The target is the phage ABA sandwich domain-containing protein: MGQVLSIEQMKHLKELGLDTSDASMCFEWNESDSDNMVVTSLDADTNYDYYRTTYTLQDILDKLPCFIGNQVLTIQKLADSYTCLYMEPYSRSIIKITESKELINAAYDMLCWCIENGYVKVGKEE

The starting design is a 91-residue minibinder: MIPQRIFELVQELLKKLSRDEAQKVFNQMEEFVEKMGDNITDESVIALLEKLAKQVGGENADEIVELAKKSKEKIFAFFLVKGTIDAHLNQ

Backbone model:
């Protein structure tokens, strides 16, 4: 679904070592349609395992650092896509850009890059 | 995918350029921005990128220009190139 990360994307974040227990949403089985999983809020009565939790765009942005060095996390809308950038606002120096037709996917790609490069701290036992 | 590909190609090009060569390219881009001010156009940024690609040479430089020509936001593509070089020079 375009409003949350896919099961595959969440699996990849966990493989990178991210603790995803802070996710705000989860997948649930739709009993009336055995081929569908629905997205619902993760509440205190739900004890799902990690691969059933999922991130919203806000969950991803909350994990991303505001700054890397002097570069601030910036989101730009283009004609056919969204971009996430770490960009210095005065010089426009850019150390990374990610891009997708859906903003959540550009943000996901940036989170993966941040984890891989040590800008987002992760543990390996999760 | 054009902006992300341009960024990647600039980073690959920068691995092949000396720091002095990269600084010279950046300085030409800075001078252009200063000179043109509010008169920057799609055509003017492409013309400069073509000139710089001839100076630098190589397949990566040529592909950057071709992607910028295909871009719907040519001025954004220009500043993406400039900003990527700037970040490299500040490392």
């Amino acid at each position: 679904m375009g409003q949350v990360l896919s099961i595959e994307q969440m699996k990849h974040l966990k493989e990178l070592g991210l603790d995803t227990s802070d996710a705000s949403m989860c997948f649930e089985w739709n009993e009336s349609d055995s081929d569908n999983m629905v997205v619902t809020s993760l509440d205190a009565d739900t004890n799902y395992d990690y691969y059933r939790t999922t991130y919203t765009l806000q969950d991803i942005l909350d994990k991303l650092p505001c700054f890397i060095g002097n570069q601030v996390l910036t989101i730009q809308k283009l004609a056919d896509s969204y971009t996430c950038l770490y960009m210095e606002p005065y010089s426009r120096s850019i150390i990374k850009i990610t891009e997708s037709k859906e903003l959540i996917n550009a943000a996901y790609d940036m989170l993966c890059w941040c984890i891989e490069n040590g800008y987002v701290k992760v543990g390996k036992e999760e | 995918m054009i902006p992300q590909r341009i960024f990647e190609l600039v980073q690959e090009l920068l691995k092949k350029l000396s720091r002095d060569e990269a600084q010279k390219v950046f300085n030409q881009m800075e001078e252009f921005v200063e000179k043109m001010g509010d008169n920057i156009t799609d055509e003017s940024v492409i013309a400069l990128l073509e000139k710089l690609a001839k100076q630098v040479g190589g397949e990566n430089a040529d592909e950057i220009v071709e992607l910028a020509k295909k871009s719907k936001e040519k001025i954004f593509a220009f500043f993406l190139v400039k900003g990527t070089i700037d970040a490299h020079l500040n490392q």

The site spans two stretches of target strand and loop, Q76 to L85 and S91 to K101. Hydrophobic L78, I94, I95 and I97 lie among polar and charged residues such as D80, R92, S93 and E99. The binder meets them with helix 1, helix 5 and the loop before helix 5. All structures and binding effects described here, however plausible, are computed rather than measured. Every substitution is in the binder and is made on the working design, the best so far.

The first variant combines F7->D, E73->D, F76->I and F79->I. F7, in helix 1, lies against target I95, K96 and I97, while loop residue E73 touches target L78 and hydrogen-bonds to the A79 backbone. In helix 5, F76 covers target L78 and I97, and F79 meets target R92. The result is a predicted loss. No reliable bound arrangement emerges, perhaps because removing three aromatic rings takes away too much nonpolar surface.

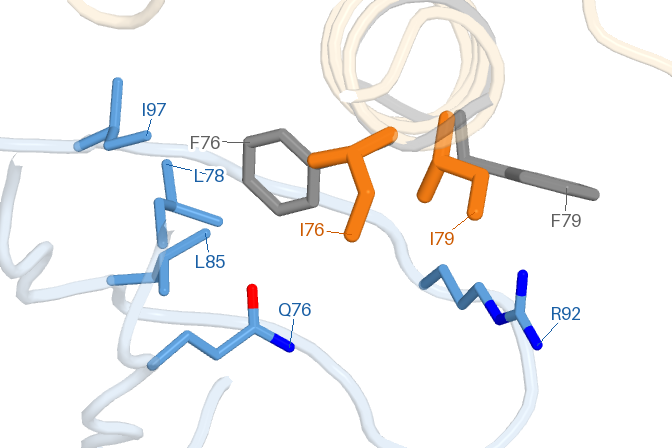
F76->I and F79->I overlaid on the earlier pose near target L78, R92 and I97, with old side chains gray, new ones orange and target residues blue. These views use one predicted model apiece and draw its polar contacts as dashes; only those that persist from model to model count as bonds in the text.

Next come I2->T, F7->I, F76->N and A87->L. I2, in helix 1, only grazes target E99, both phenylalanines touch target I97, and A87, in helix 5, sits against target S93, I94 and I95. This set is predicted to weaken binding, and the binder cannot be placed with confidence. Polar asparagine is probably a poor replacement for a ring on hydrophobic residues, though its effect is not isolated.

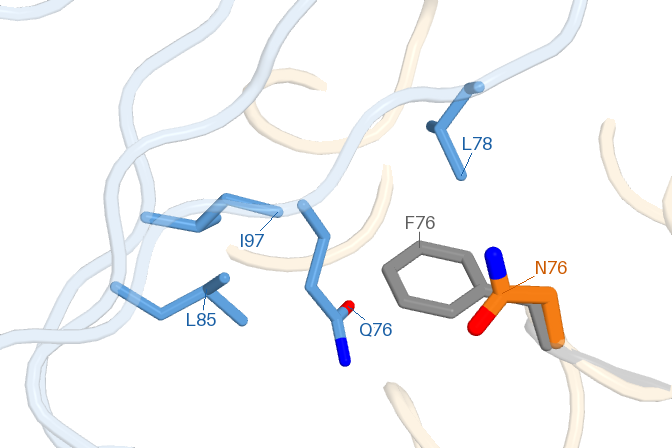
F76->N overlaid on the earlier pose, beside target Q76, L78, L85 and I97.

Another variant carries K16->E in helix 1, I40->M in a loop, L48->M in helix 3, and E73->D. Of the old residues, only E73 steadily contacts the target, at L78 and A79. A predicted gain makes this the working design. D73 preserves those contacts, and the other three positions still have no steady partner. Binder P3 now reaches target L78, and binder F76 reaches target Q76. The binder may sit more snugly, but no single substitution can be credited.

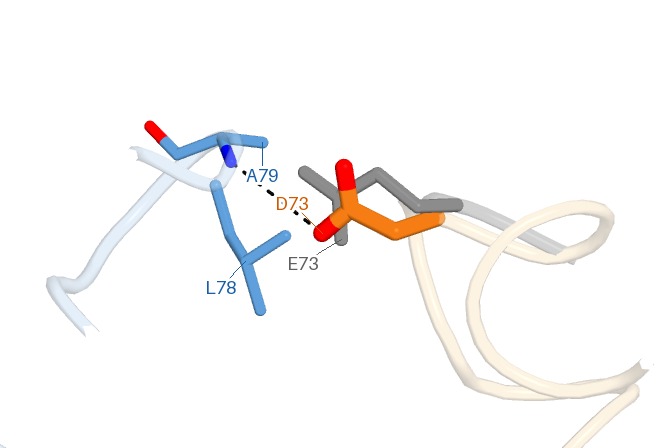
E73->D beside target L78 and A79.

F7->T, Q11->I, F79->A and D86->H involve both contacting helices. F7 rests on target I95 through I97, Q11 brushes target I95, and F79 and D86 touch target R92 and S93, respectively. The predicted loss is large. With no dependable model of the complex, the cause is uncertain, but threonine and alanine seem too small to cover what the rings cover.

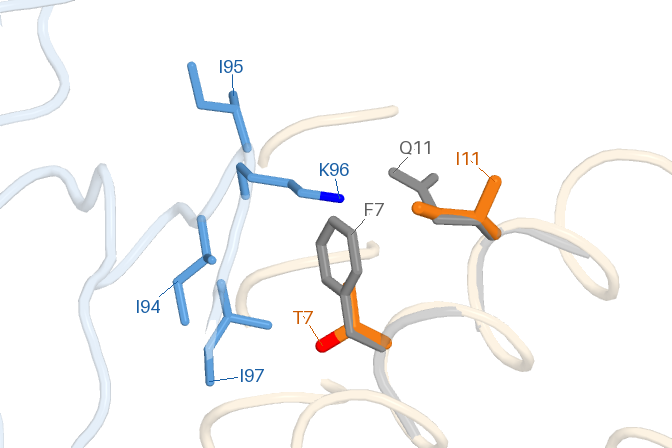
F7->T and Q11->I overlaid on the earlier pose, along target I94 through I97.

F7->D is then paired with A87->W. Both old residues touch target I95, and A87 also makes a backbone hydrogen bond to target S93. Together they are predicted to weaken binding greatly, leaving the binder's placement unresolved. Aspartate would bring charge to a largely nonpolar patch, and tryptophan may crowd a spot where the chains run close.

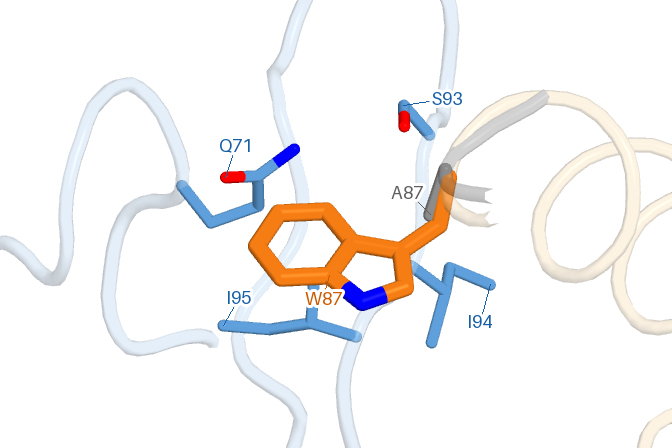
A87->W overlaid on the earlier pose, near target Q71, S93, I94 and I95.

The next pair is P3->F and I85->M. P3, early in helix 1, contacts target L78 and E99, whereas I85, in helix 5, has no steady partner. The variant is predicted to strengthen binding greatly and becomes the working design. F3 keeps both contacts, and the backbones of binder I2, F3 and Q4 gain hydrogen bonds to target E99. Binder M1 picks up target K101, while M85 remains uninvolved. Unlike proline, phenylalanine has a backbone NH, so a likely explanation is that the helix's first turn now offers a better site for the glutamate's negative charge.

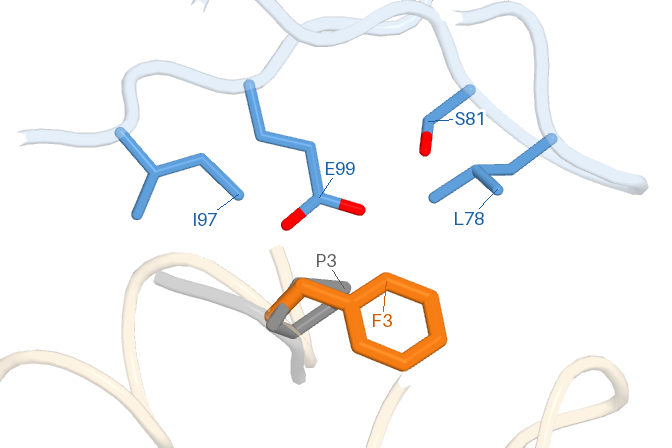
P3->F among target L78, S81, I97 and E99.

F7->I and A87->Q replace the ring lying on target I95 through I97 and the alanine beside target S93 and I95. A large predicted loss follows, with no trustworthy bound structure. Branched isoleucine may not reproduce the ring's broad face, and glutamine may need more room than is available.

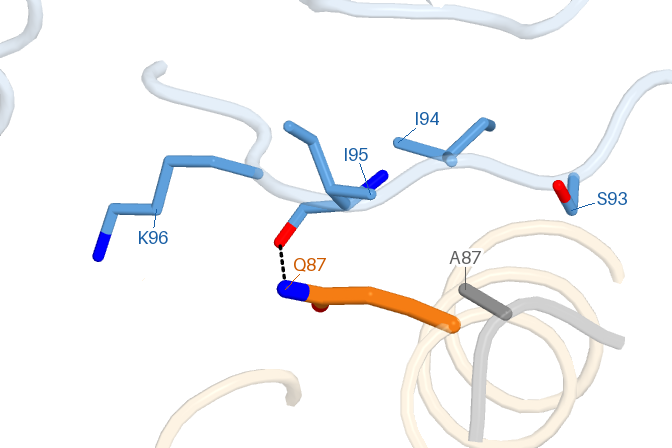
A87->Q beside target S93, I94, I95 and K96.

K72->Y, D73->G, F76->Y and D86->L are tried together. Loop residue K72 touches target A79 and forms a salt bridge with target D80. D73 holds target L78 and A79, F76 contacts target Q76, L78 and I97, and D86 meets target S93. Binding is predicted to weaken sharply. Y72 touches target D80 without the salt bridge, G73 loses its contacts, and L86 lies against target S91 and S93. Y76 hydrogen-bonds to target Q76 and T83 but leaves I97, and binder L80 leaves target I94. The new bonds apparently cannot repay these losses.

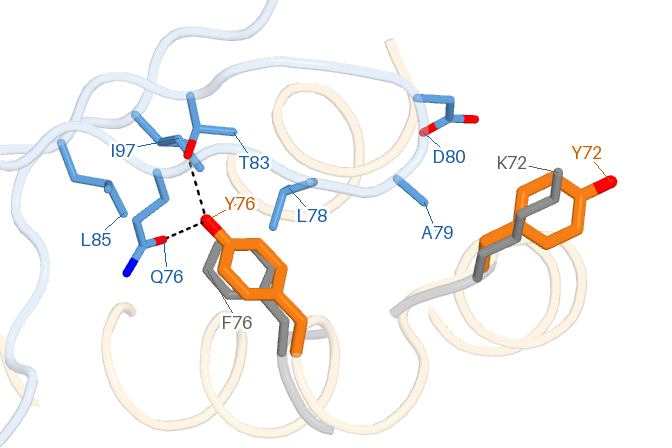
F76->Y and K72->Y with target Q76, L78, D80, T83 and I97.

K72->I and F79->D alter the lysine paired with target D80 and the ring against target R92. This brings a predicted loss. I72 retains only target A79, and D79 scarcely reaches target R92. Although aspartate complements arginine in charge, no salt bridge appears, so the variant seems to surrender two useful interactions for little return.

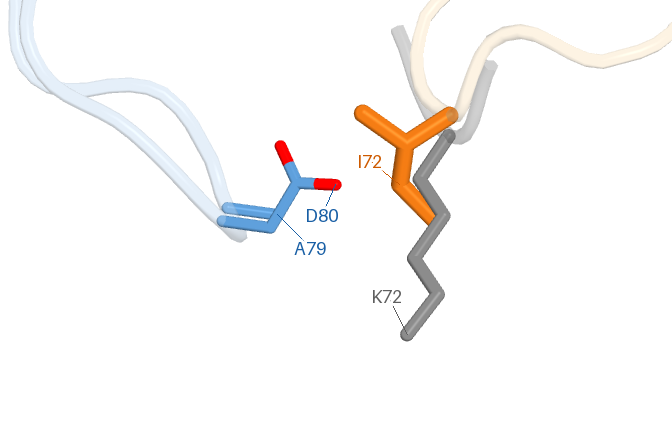
K72->I beside target A79 and D80.

F79->I and L80->F change neighbors in helix 5, the first touching target R92 and the second target I94 and I97. The outcome is a large predicted loss. I79 still meets target R92, while F80 keeps the leucine's partners and adds target L85. Binder F76, however, loses target I97. The new ring may displace it, though the contacts do not readily explain so large an effect.

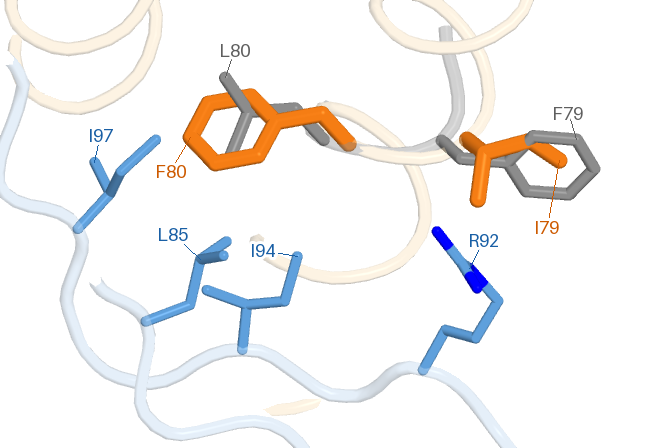
L80->F and F79->I against target L85, R92, I94 and I97.

Also in helix 5, F76->L accompanies T84->Y. F76 spans target Q76, L78 and I97, while T84 just brushes target I94. The pair is predicted to weaken binding substantially, and no convincing complex results. Leucine might underfill the ring's space, tyrosine might overfill the threonine's, or both.

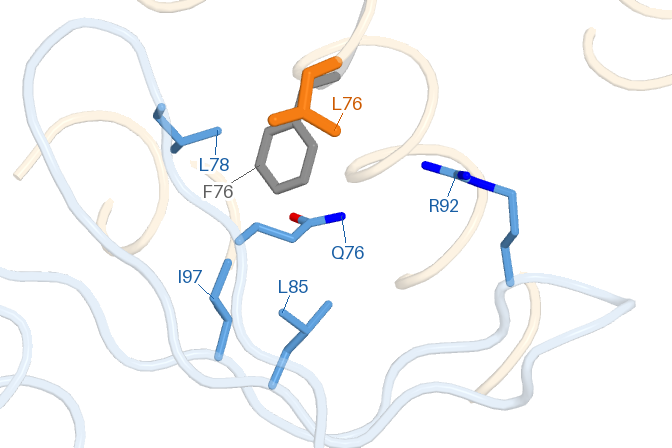
F76->L near target Q76, L78, L85, R92 and I97.

M48->I and T84->V change a residue with no steady target contact and the threonine at the edge of target I94. Predicted binding is essentially unchanged, and neither substitution is kept. I48 remains off the interface, while V84 settles against target I94. Exchanging a hydroxyl for a methyl suits that nonpolar neighbor, but an added contact need not bring an advantage.

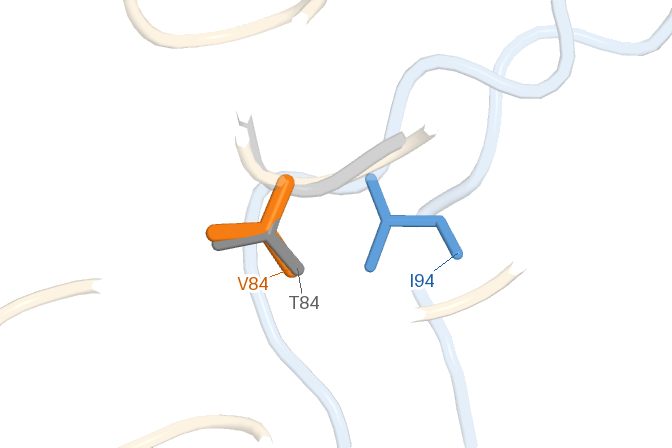
T84->V beside target I94.

T84->V appears again, now with F3->D. T84 grazes target I94, while F3 touches target L78 and E99 and bonds to the latter through its backbone. Here the predicted loss is large, and the binder's position is uncertain. Because valine is tolerated in the preceding variant, suspicion falls on aspartate, which would remove nonpolar contact and could repel target E99.

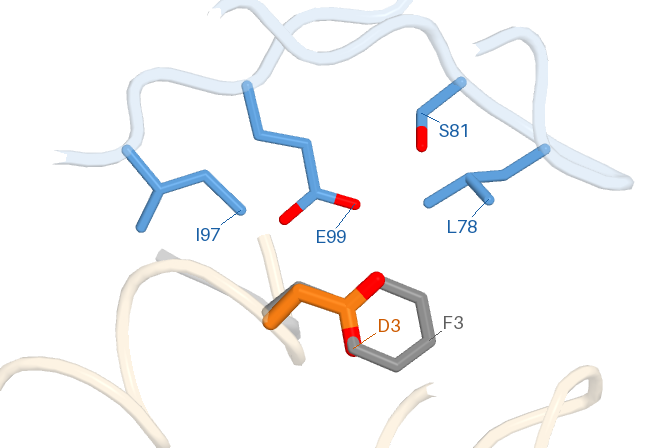
F3->D among target L78, S81, I97 and E99.

L80->Y, K82->R, D86->I and A87->K run along helix 5. L80 contacts target I94 and I97, K82 skims target S91, D86 touches target S93, and A87 meets target S93 and I95. The combination is predicted to weaken binding greatly. Yet Y80 hydrogen-bonds to target Q76 and T83, R82 bonds to the target S91 backbone, and I86 and K87 add contact with target S91 and I94, respectively. Binder F76 again loses target I97, suggesting that a ring at position 80 disturbs the neighboring fit.

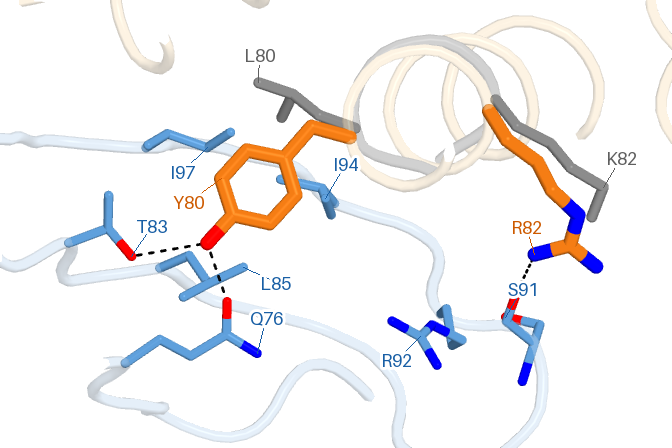
L80->Y and K82->R with target Q76, T83, S91, I94 and I97.

Q4->E and L80->A change a helix 1 residue that hydrogen-bonds with target E99 and the leucine on target I94 and I97. A predicted loss results. E4 preserves the hydrogen bonds, but A80 hardly reaches either isoleucine. Binder F76 loses target I97, and binder M1 loses target S100 and K101. Alanine probably leaves a gap, and a negative charge near target E99 may add to the cost.

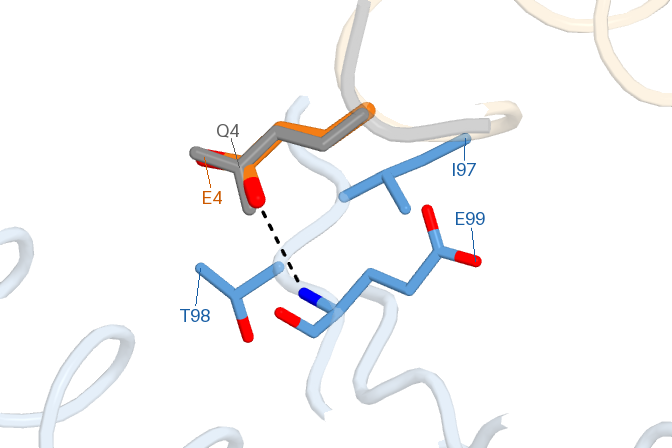
Q4->E beside target I97, T98 and E99.

F76->W and A87->N replace the ring on target Q76, L78 and I97 and the alanine at target S93 and I95. Predicted binding stays about level, so the working design stands. W76 trades target I97 for L85, M87 and I94, while binder L80 loses both its isoleucine partners. N87 keeps the backbone bond and adds a hydrogen bond to target Q71. The new interactions plausibly offset those given up.

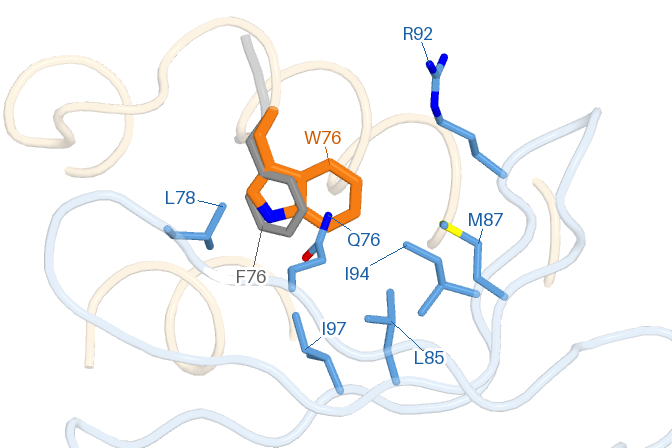
F76->W among target Q76, L78, L85, M87, I94 and I97.

I2->R, F76->Y, K82->S and A87->L form another variant. I2 bonds through its backbone to target E99, F76 covers target Q76, L78 and I97, K82 grazes target S91, and A87 adjoins target S93 and I95. They produce a large predicted loss. R2 keeps its bond, S82 has no steady contact, and L87 touches target I94 and I95 but loses the bond to S93. Y76 again exchanges target I97 for hydrogen bonds to Q76 and T83, hinting that its hydroxyl draws the ring out of place.

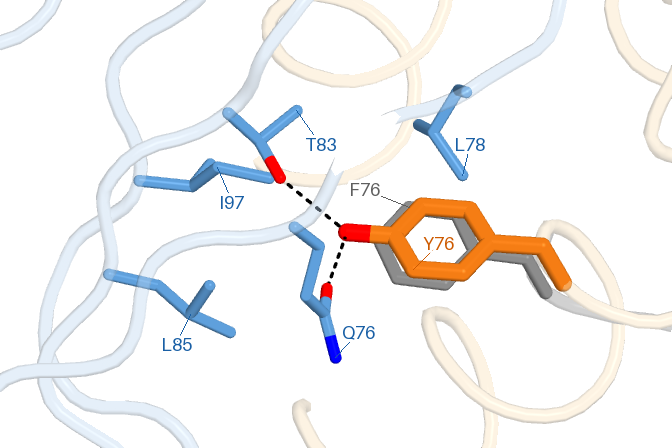
F76->Y near target Q76, L78, T83, L85 and I97.

The best design overall carries P3->F, K16->E, I40->M, L48->M, E73->D and I85->M, with a confidently modelled interface and a large predicted gain over the start: MIFQRIFELVQELLKELSRDEAQKVFNQMEEFVEKMGDNMTDESVIAMLEKLAKQVGGENADEIVELAKKSKDKIFAFFLVKGTMDAHLNQ

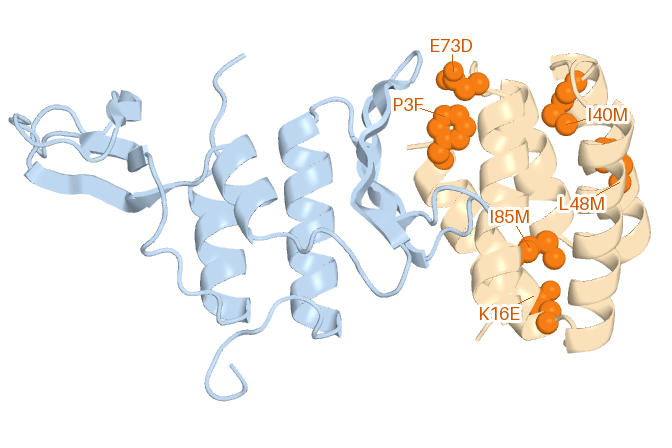
The final complex, with the target pale blue, the binder pale orange and side chains that differ from the start as orange spheres.

Against this target, the predictions favor a closely fitted hydrophobic center with polar anchors around it, although the grouped substitutions make each preference an inference. In helix 1, they favor backbone groups at positions 2 to 4 that can bond to target E99, phenylalanine at 3, and a ring at 7 over target I95 through I97. In the loop, they favor lysine at 72 for target D80 and an acidic residue at 73 for the target A79 backbone. In helix 5, they favor F76 and L80 over the target's nonpolar residues, F79 against target R92, and small residues where the chains approach: A87, and the unvaried G83, whose backbone bonds to target I94. Tryptophan at 76 with asparagine at 87 is tolerated without benefit.

The predictions disfavor aspartate at binder position 3, loss of the rings at 7, 76 and 79, tyrosine at 76, either a ring or alanine at 80, and most larger residues at 87. Extra contacts bring no predicted gain in variants that also pull binder residue 76 away from target I97.